# Designing a minibinder against a DUF2635 domain-containing protein

The target was a DUF2635 domain-containing protein from Enterobacterales.

Target sequence: MKTKILKPKNGIKVRKQNGEYLSAAGETITLNAYWLRRIAEGDLDVTDVAAPKAEVATETEANPTKSSKAEK

Starting binder sequence: GLVVESDDPEYLLRLLLNYGEWVEVRRRGRTLAMRAERNSRDPRALDVSLMVDGREPVNLYADSVKEAVDRVRDALEMLRMGMIDEYVASIRAQ

All structures and binding outcomes here were predicted by computer, and none was measured.

## Variant 1

The binder received glutamine in place of Leu60, which rested against target Gln17, and lysine in place of Ser90, which touched target Thr30 and hydrogen-bonded to target Asn32. When these were introduced, the predicted complex was far weaker, and the starting design remained the running best. No reliable binding arrangement emerged. Lysine may have been too long for the serine's site, but either substitution could have been responsible.

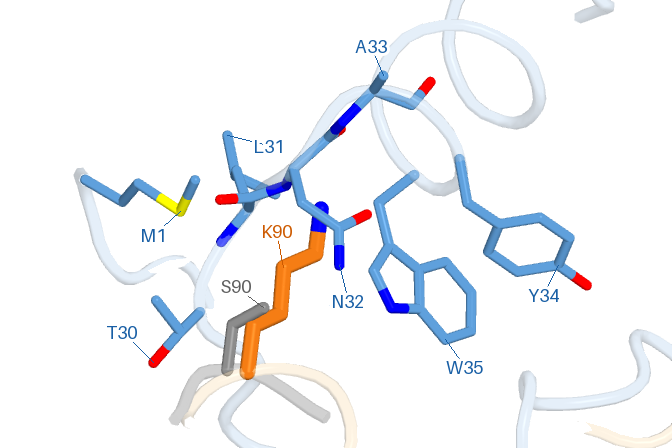
Lysine in place of Ser90, overlaid on the earlier pose, with the old side chain gray, the new one orange and target residues, including Thr30 and Asn32, blue. Throughout, dashed lines are the polar contacts of just the one model drawn; the description keeps to bonds found in a majority of the models.

## Variant 2

Glutamate was put in place of Pro43, a binder loop residue with no persistent target contact. Carrying this substitution, the modelled complex appeared about as stable as the running best, and proline was kept. The glutamate did not engage the target either, which probably explained the indifference.

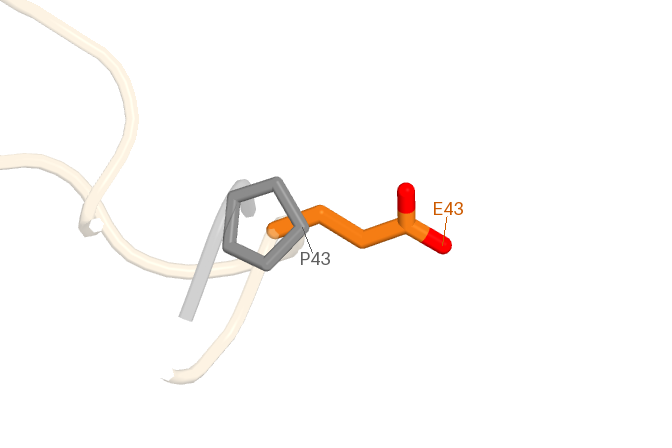
Glutamate in place of Pro43, with no target residue near enough to draw.

## Variant 3

This variant had alanine in place of Asp74 and methionine in place of Tyr87. The aspartate had touched target Ala33 and formed a salt bridge with target Arg37, while the tyrosine had hydrogen-bonded to target Gln17 and lain against target Asn32. Following these substitutions, the complex showed severely impaired predicted binding, and both were discarded. The binder could not be placed with confidence. Neither new side chain could reproduce the old polar interaction, so either loss might have mattered.

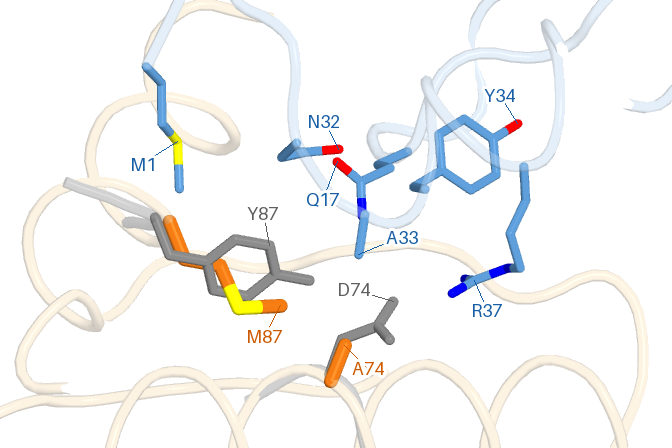
Methionine in place of Tyr87 and alanine in place of Asp74, overlaid on the earlier pose near target Gln17, Asn32, Ala33 and Arg37.

## Variant 4

Serine went in place of Gly1, at the binder's amino terminus, and alanine in place of Met81, in its second helix. Neither original residue made steady contact with the target. The binder bearing both was predicted to stick better than the running best, and took over that role. The new residues also lacked steady contacts, so the interface did not explain the gain.

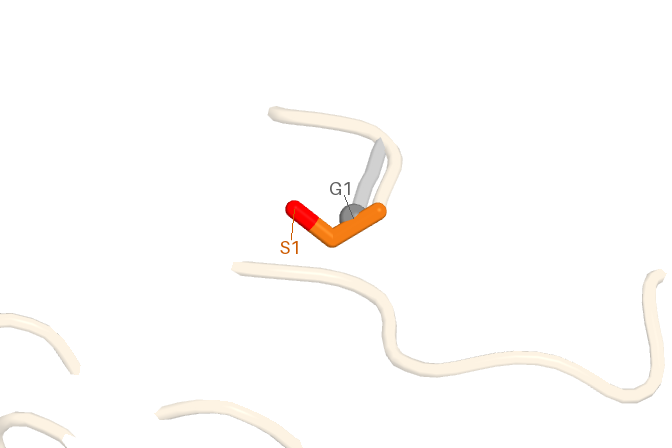
Serine in place of Gly1, with no target residue near enough to draw.

## Variant 5

The binder's third helix received leucine in place of Tyr87 and valine in place of Ser90. The tyrosine had touched target Met1 and Asn32 and hydrogen-bonded to target Gln17; the serine had met target Thr30 and Asn32. When these were introduced, the computed complex was much weaker, and neither was kept. No dependable pose was found. Both substitutions removed a hydrogen-bonding hydroxyl, suggesting that hydrophobic packing alone was insufficient here.

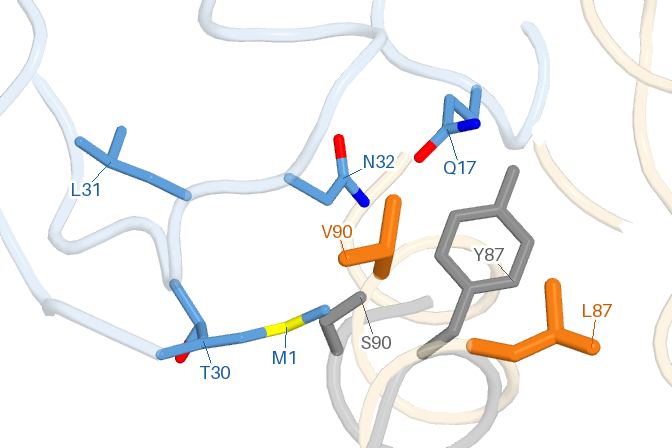
Valine in place of Ser90 and leucine in place of Tyr87, overlaid on the earlier pose near target Met1, Gln17, Thr30 and Asn32.

## Variant 6

Arginine was tried in place of Tyr19, which lay in the binder's first helix without a lasting target contact. Carrying it, the predicted complex appeared roughly as stable as the running best, which was retained. Arginine found no partner on the target, consistent with a position outside the interface.

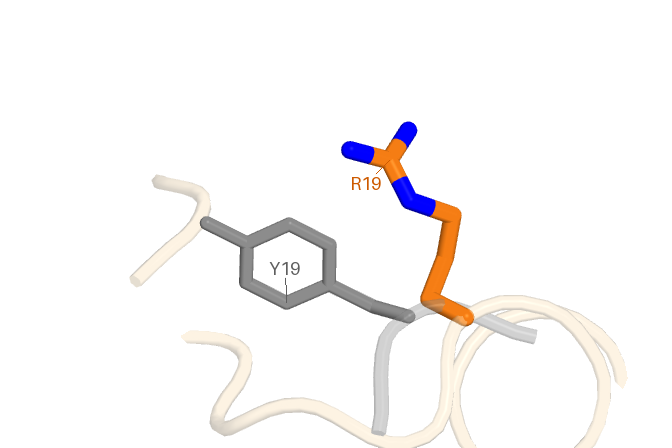
Arginine in place of Tyr19, with no target residue near enough to draw.

## Variant 7

Histidine went in place of both Asn59, a binder strand residue that grazed target Gln17 and Asn18, and Tyr87, which contacted target Met1, Gln17 and Asn32. Following these substitutions, the complex showed greatly impaired predicted binding, and the pair was dropped. The binder's position became uncertain. The shorter histidine may have failed to span the tyrosine's contacts, although the strand substitution could also have contributed.

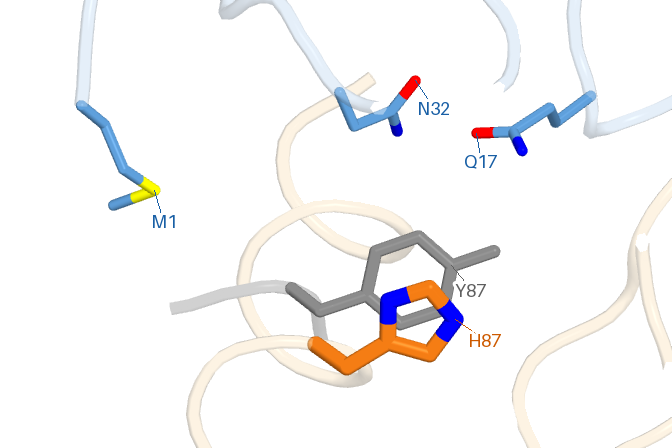
Histidine in place of Tyr87, with target Met1, Gln17 and Asn32.

## Variant 8

Aspartate was put in place of Glu67, which reached from the binder's second helix just far enough to brush target Arg38. The binder bearing it was predicted to stick worse than the running best, so glutamate stayed. Asp67 made no steady target contact. Because the substitution preserved charge but removed a methylene group, the likely cost was reach toward a positively charged part of the target.

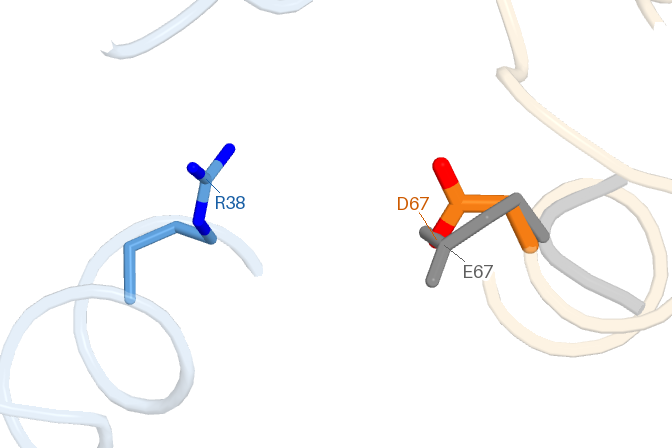
Aspartate in place of Glu67, with target Arg38.

## Variant 9

The binder received methionine in place of Glu86, which lay against target Met1, and glutamine in place of Ile91, which lightly touched target Gln17 and Asn32. When these were introduced, the modelled complex was far weaker, and both were rejected. No trustworthy contacts could be assigned. A polar residue at 91 may have unsettled the binder's third helix, but its effect was not separated from the loss of glutamate.

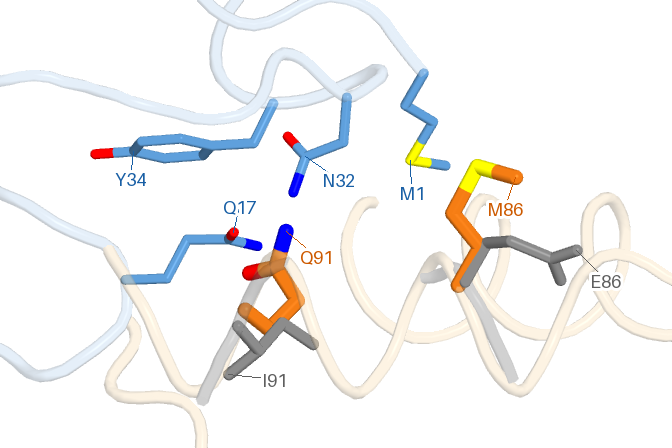
Glutamine in place of Ile91 and methionine in place of Glu86, overlaid on the earlier pose near target Met1, Gln17 and Asn32.

## Variant 10

This variant had valine in place of Ile91, at the fringe of target Gln17 and Asn32, and histidine in place of Gln94. That terminal glutamine had made a backbone hydrogen bond to target Lys16, hydrogen-bonded to the backbone and side chain of target Gln17, and nestled against target Gln17 and Trp35. Carrying both substitutions, the predicted complex appeared less stable than the running best, and neither was adopted.

Val91 kept the same faint contacts. His94 instead made a backbone hydrogen bond to target Asn18, touched target Ile29 and hydrogen-bonded to the backbone of target Thr30. These interactions may have been a poor exchange for the glutamine's network, though a cost from valine could not be excluded.

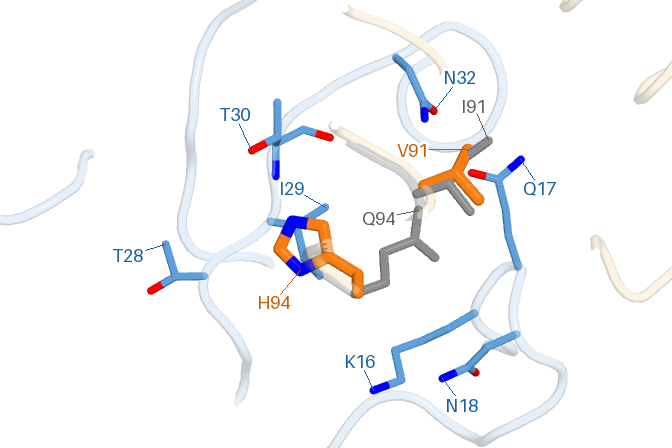
Histidine in place of Gln94 and valine in place of Ile91, with target Lys16, Gln17, Asn18, Ile29, Thr30 and Asn32.

## Variant 11

The binder's second helix received glutamine in place of Glu67, which brushed target Arg38, and alanine in place of Arg71, which leaned on target Tyr34 close to the like charge of target Arg37. Following these substitutions, the complex showed improved predicted binding, and this variant became the running best.

Neither new residue contacted the target steadily. Binder Asp70 now rested against target Arg37, while binder Tyr87 lost its hydrogen bond to target Gln17. Relief of repulsion between the arginines plausibly outweighed the lost contacts, but this comparison alone could not apportion the gain.

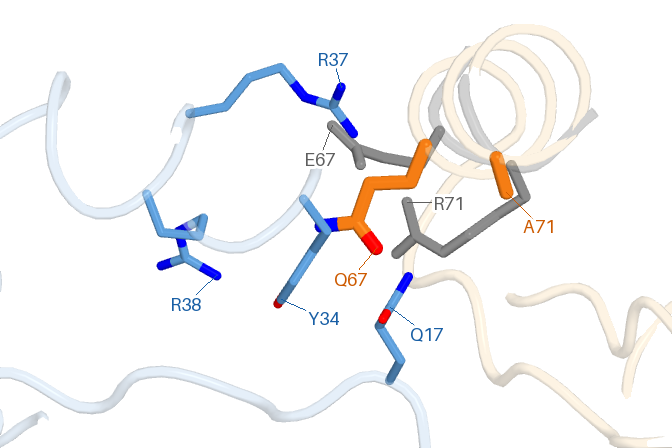
Alanine in place of Arg71 and glutamine in place of Glu67, with target Tyr34, Arg37 and Arg38.

## Variant 12

Glutamate was returned in place of Gln67, which had no steady target contact. The binder bearing it was predicted to stick better than the running best, and was carried forward. Glu67 only skimmed target Tyr34, so longer-range attraction to target Arg37 and Arg38 seemed a likelier reason than packing. Glutamate had now outperformed both aspartate and glutamine, suggesting that length and charge each mattered. This design also differed from variant 4 only by alanine in place of Arg71, isolating that substitution as beneficial.

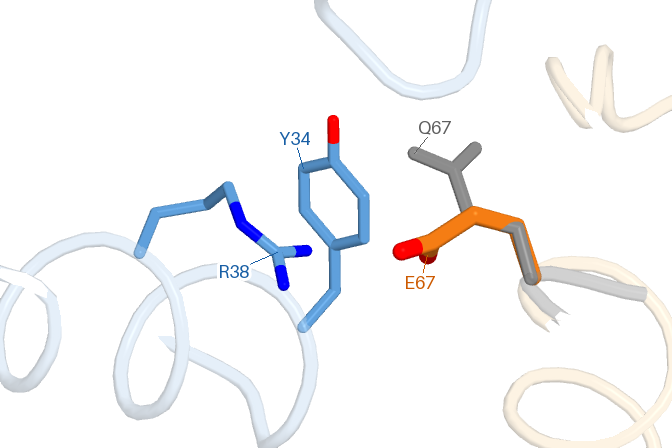
Glutamate in place of Gln67, with target Tyr34 and Arg38.

## Variant 13

Valine went in place of Asp74, the binder's partner for target Ala33 and Arg37, and leucine in place of Ile91, which grazed target Gln17 and Asn32. When these were introduced, the predicted complex was much weaker, and the running best stood. No convincing pose remained. Valine could not form the salt bridge, a plausible cause, although leucine's altered branching might also have hurt.

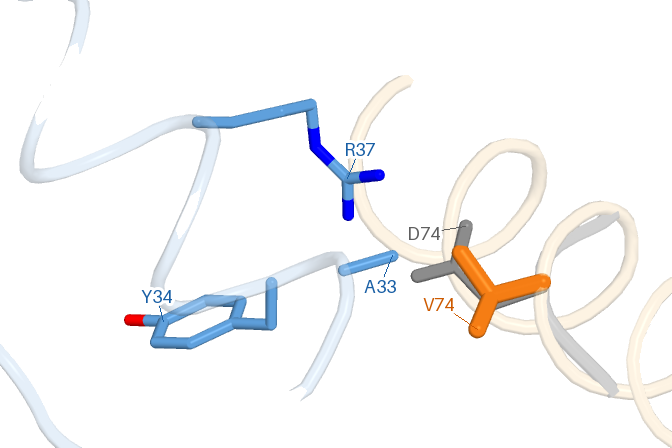
Valine in place of Asp74, overlaid on the earlier pose near target Ala33, Tyr34 and Arg37.

## Variant 14

The binder received tryptophan in place of Asp70, which lay against target Arg37, and tyrosine in place of Ile91, in light contact with target Gln17 and Asn32. Carrying these, the computed complex appeared far less stable than the running best, and both were set aside. The binding geometry was unresolved. Either large aromatic ring might have crowded a site that had held a smaller residue.

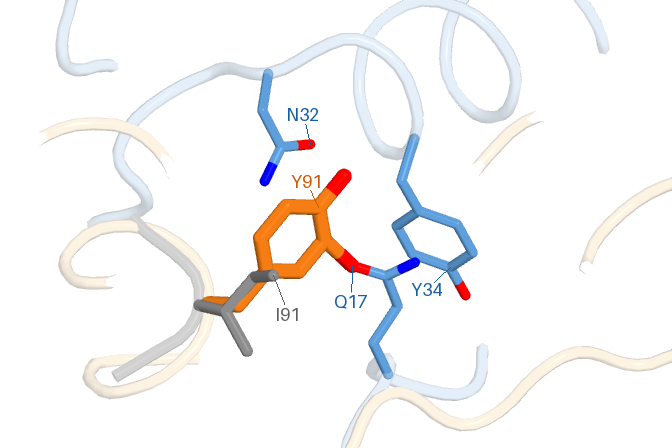
Tyrosine in place of Ile91, with target Gln17, Asn32 and Tyr34.

## Variant 15

Leucine was put in place of Asp63, a binder loop residue that lay against target Arg15 and formed a salt bridge with it, and isoleucine in place of Glu86, which touched target Met1. Following these substitutions, the complex showed sharply impaired predicted binding, and neither was retained. The binder had no well-defined placement. Losing the salt bridge was one likely reason, and removing two acids may also have reduced the general attraction to this basic surface.

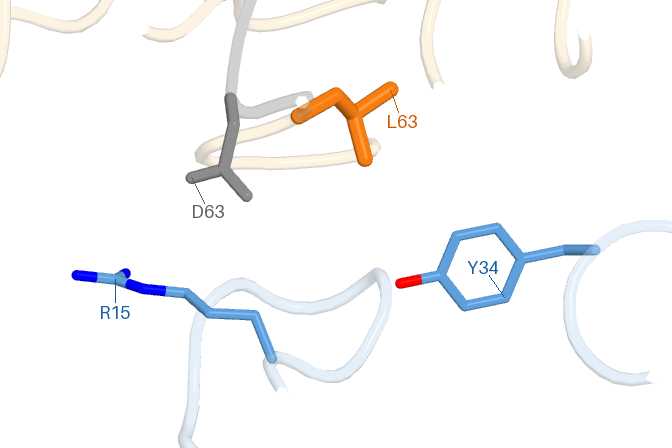
Leucine in place of Asp63, with target Arg15 and Tyr34.

## Variant 16

Asparagine was tried in place of Asp74, which touched target Ala33 and paired with the charge of target Arg37. The binder bearing it was predicted to stick far worse than the running best, so aspartate was kept.

Asn74 still touched target Ala33, but its salt bridge was gone. Binder Glu67 formed one with target Arg37 instead, without rescuing the design, and binder Asp63 lost its packing against target Arg15. Since asparagine closely matches aspartate in size, this result pointed to a need for negative charge at this particular position.

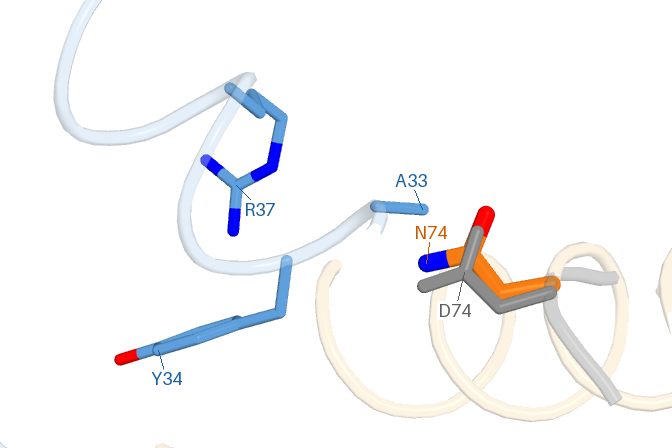
Asparagine in place of Asp74, with target Ala33, Tyr34 and Arg37.

## Variant 17

Histidine went in place of Ser90, which sat against target Thr30 and hydrogen-bonded to target Asn32. When it was introduced, the modelled complex was far weaker, and serine stayed. No reliable pose was obtained. The site probably had room only for a small hydrogen-bonding side chain, an interpretation that also fitted the paired variants containing lysine or valine here.

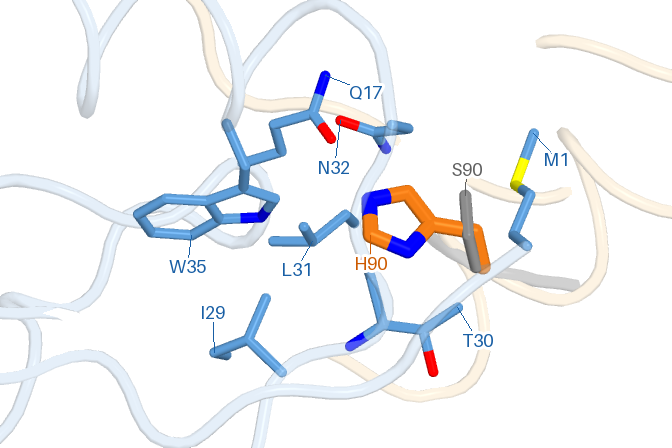
Histidine in place of Ser90, overlaid on the earlier pose near target Thr30, Leu31 and Asn32.

## Variant 18

The binder received aspartate in place of Glu67, which skimmed target Tyr34, and proline in place of Asp74, which engaged target Ala33 and Arg37. Carrying these, the predicted complex appeared far less stable than the running best, and both were discarded. The interface could not be modelled confidently. Proline removed the charge and may have distorted the second helix, while aspartate at 67 had already been unfavorable alone.

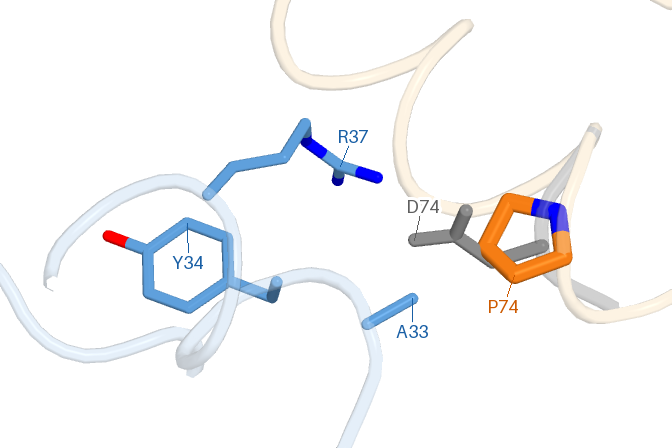
Proline in place of Asp74, overlaid on the earlier pose near target Ala33, Tyr34 and Arg37.

## The overall best design

Variant 12 was the overall best, with a confidently modelled interface and far better predicted binding than the starting design. It carried serine in place of Gly1, alanine in place of Arg71 and alanine in place of Met81.

Final binder sequence: SLVVESDDPEYLLRLLLNYGEWVEVRRRGRTLAMRAERNSRDPRALDVSLMVDGREPVNLYADSVKEAVDAVRDALEMLRAGMIDEYVASIRAQ

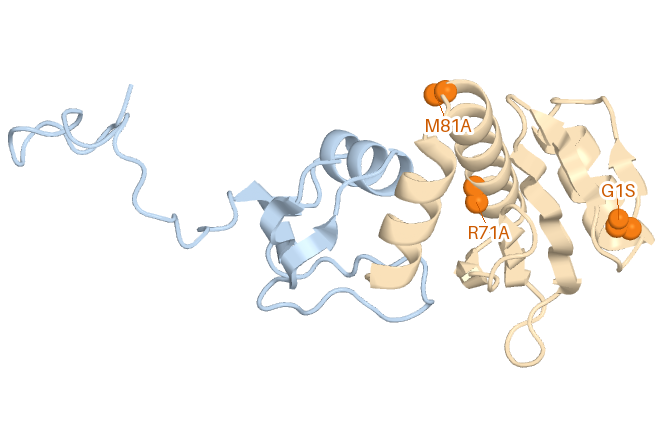
The whole final complex, with the target pale blue, the binder pale orange and side chains that differ from the start as orange spheres.

## What the target wants from a binder

The predictions favored acidic side chains facing the target's arginines. The clearest case was binder Asp74, whose salt bridge to target Arg37 could not be given up even for the similarly shaped asparagine. At binder position 67, glutamate was preferred to a shorter acid or a neutral amide, and at 71, alanine was preferred to arginine. Binder Asp63, paired with target Arg15, and binder Asp70, against target Arg37, fitted the same pattern, although neither was changed alone.

Elsewhere, the predictions favored closely fitting polar groups, notably the small Ser90 of the binder against target Thr30 and Asn32. Paired substitutions gave less direct support for keeping binder Gln94 at target Lys16, Gln17 and Trp35, the aromatic binder Tyr87 against target Asn32, binder Glu86 beside target Met1, and the hydrophobic binder Leu60 and Ile91 near target Gln17. Binder Tyr61, never varied, lay against target Arg15 and Gly19 and shared a backbone hydrogen bond with target Gln17.

The predictions argued against placing positive charge beside target Arg37, neutralizing the interface acids, enlarging binder residue 90, or trading polar contacts for hydrophobic bulk.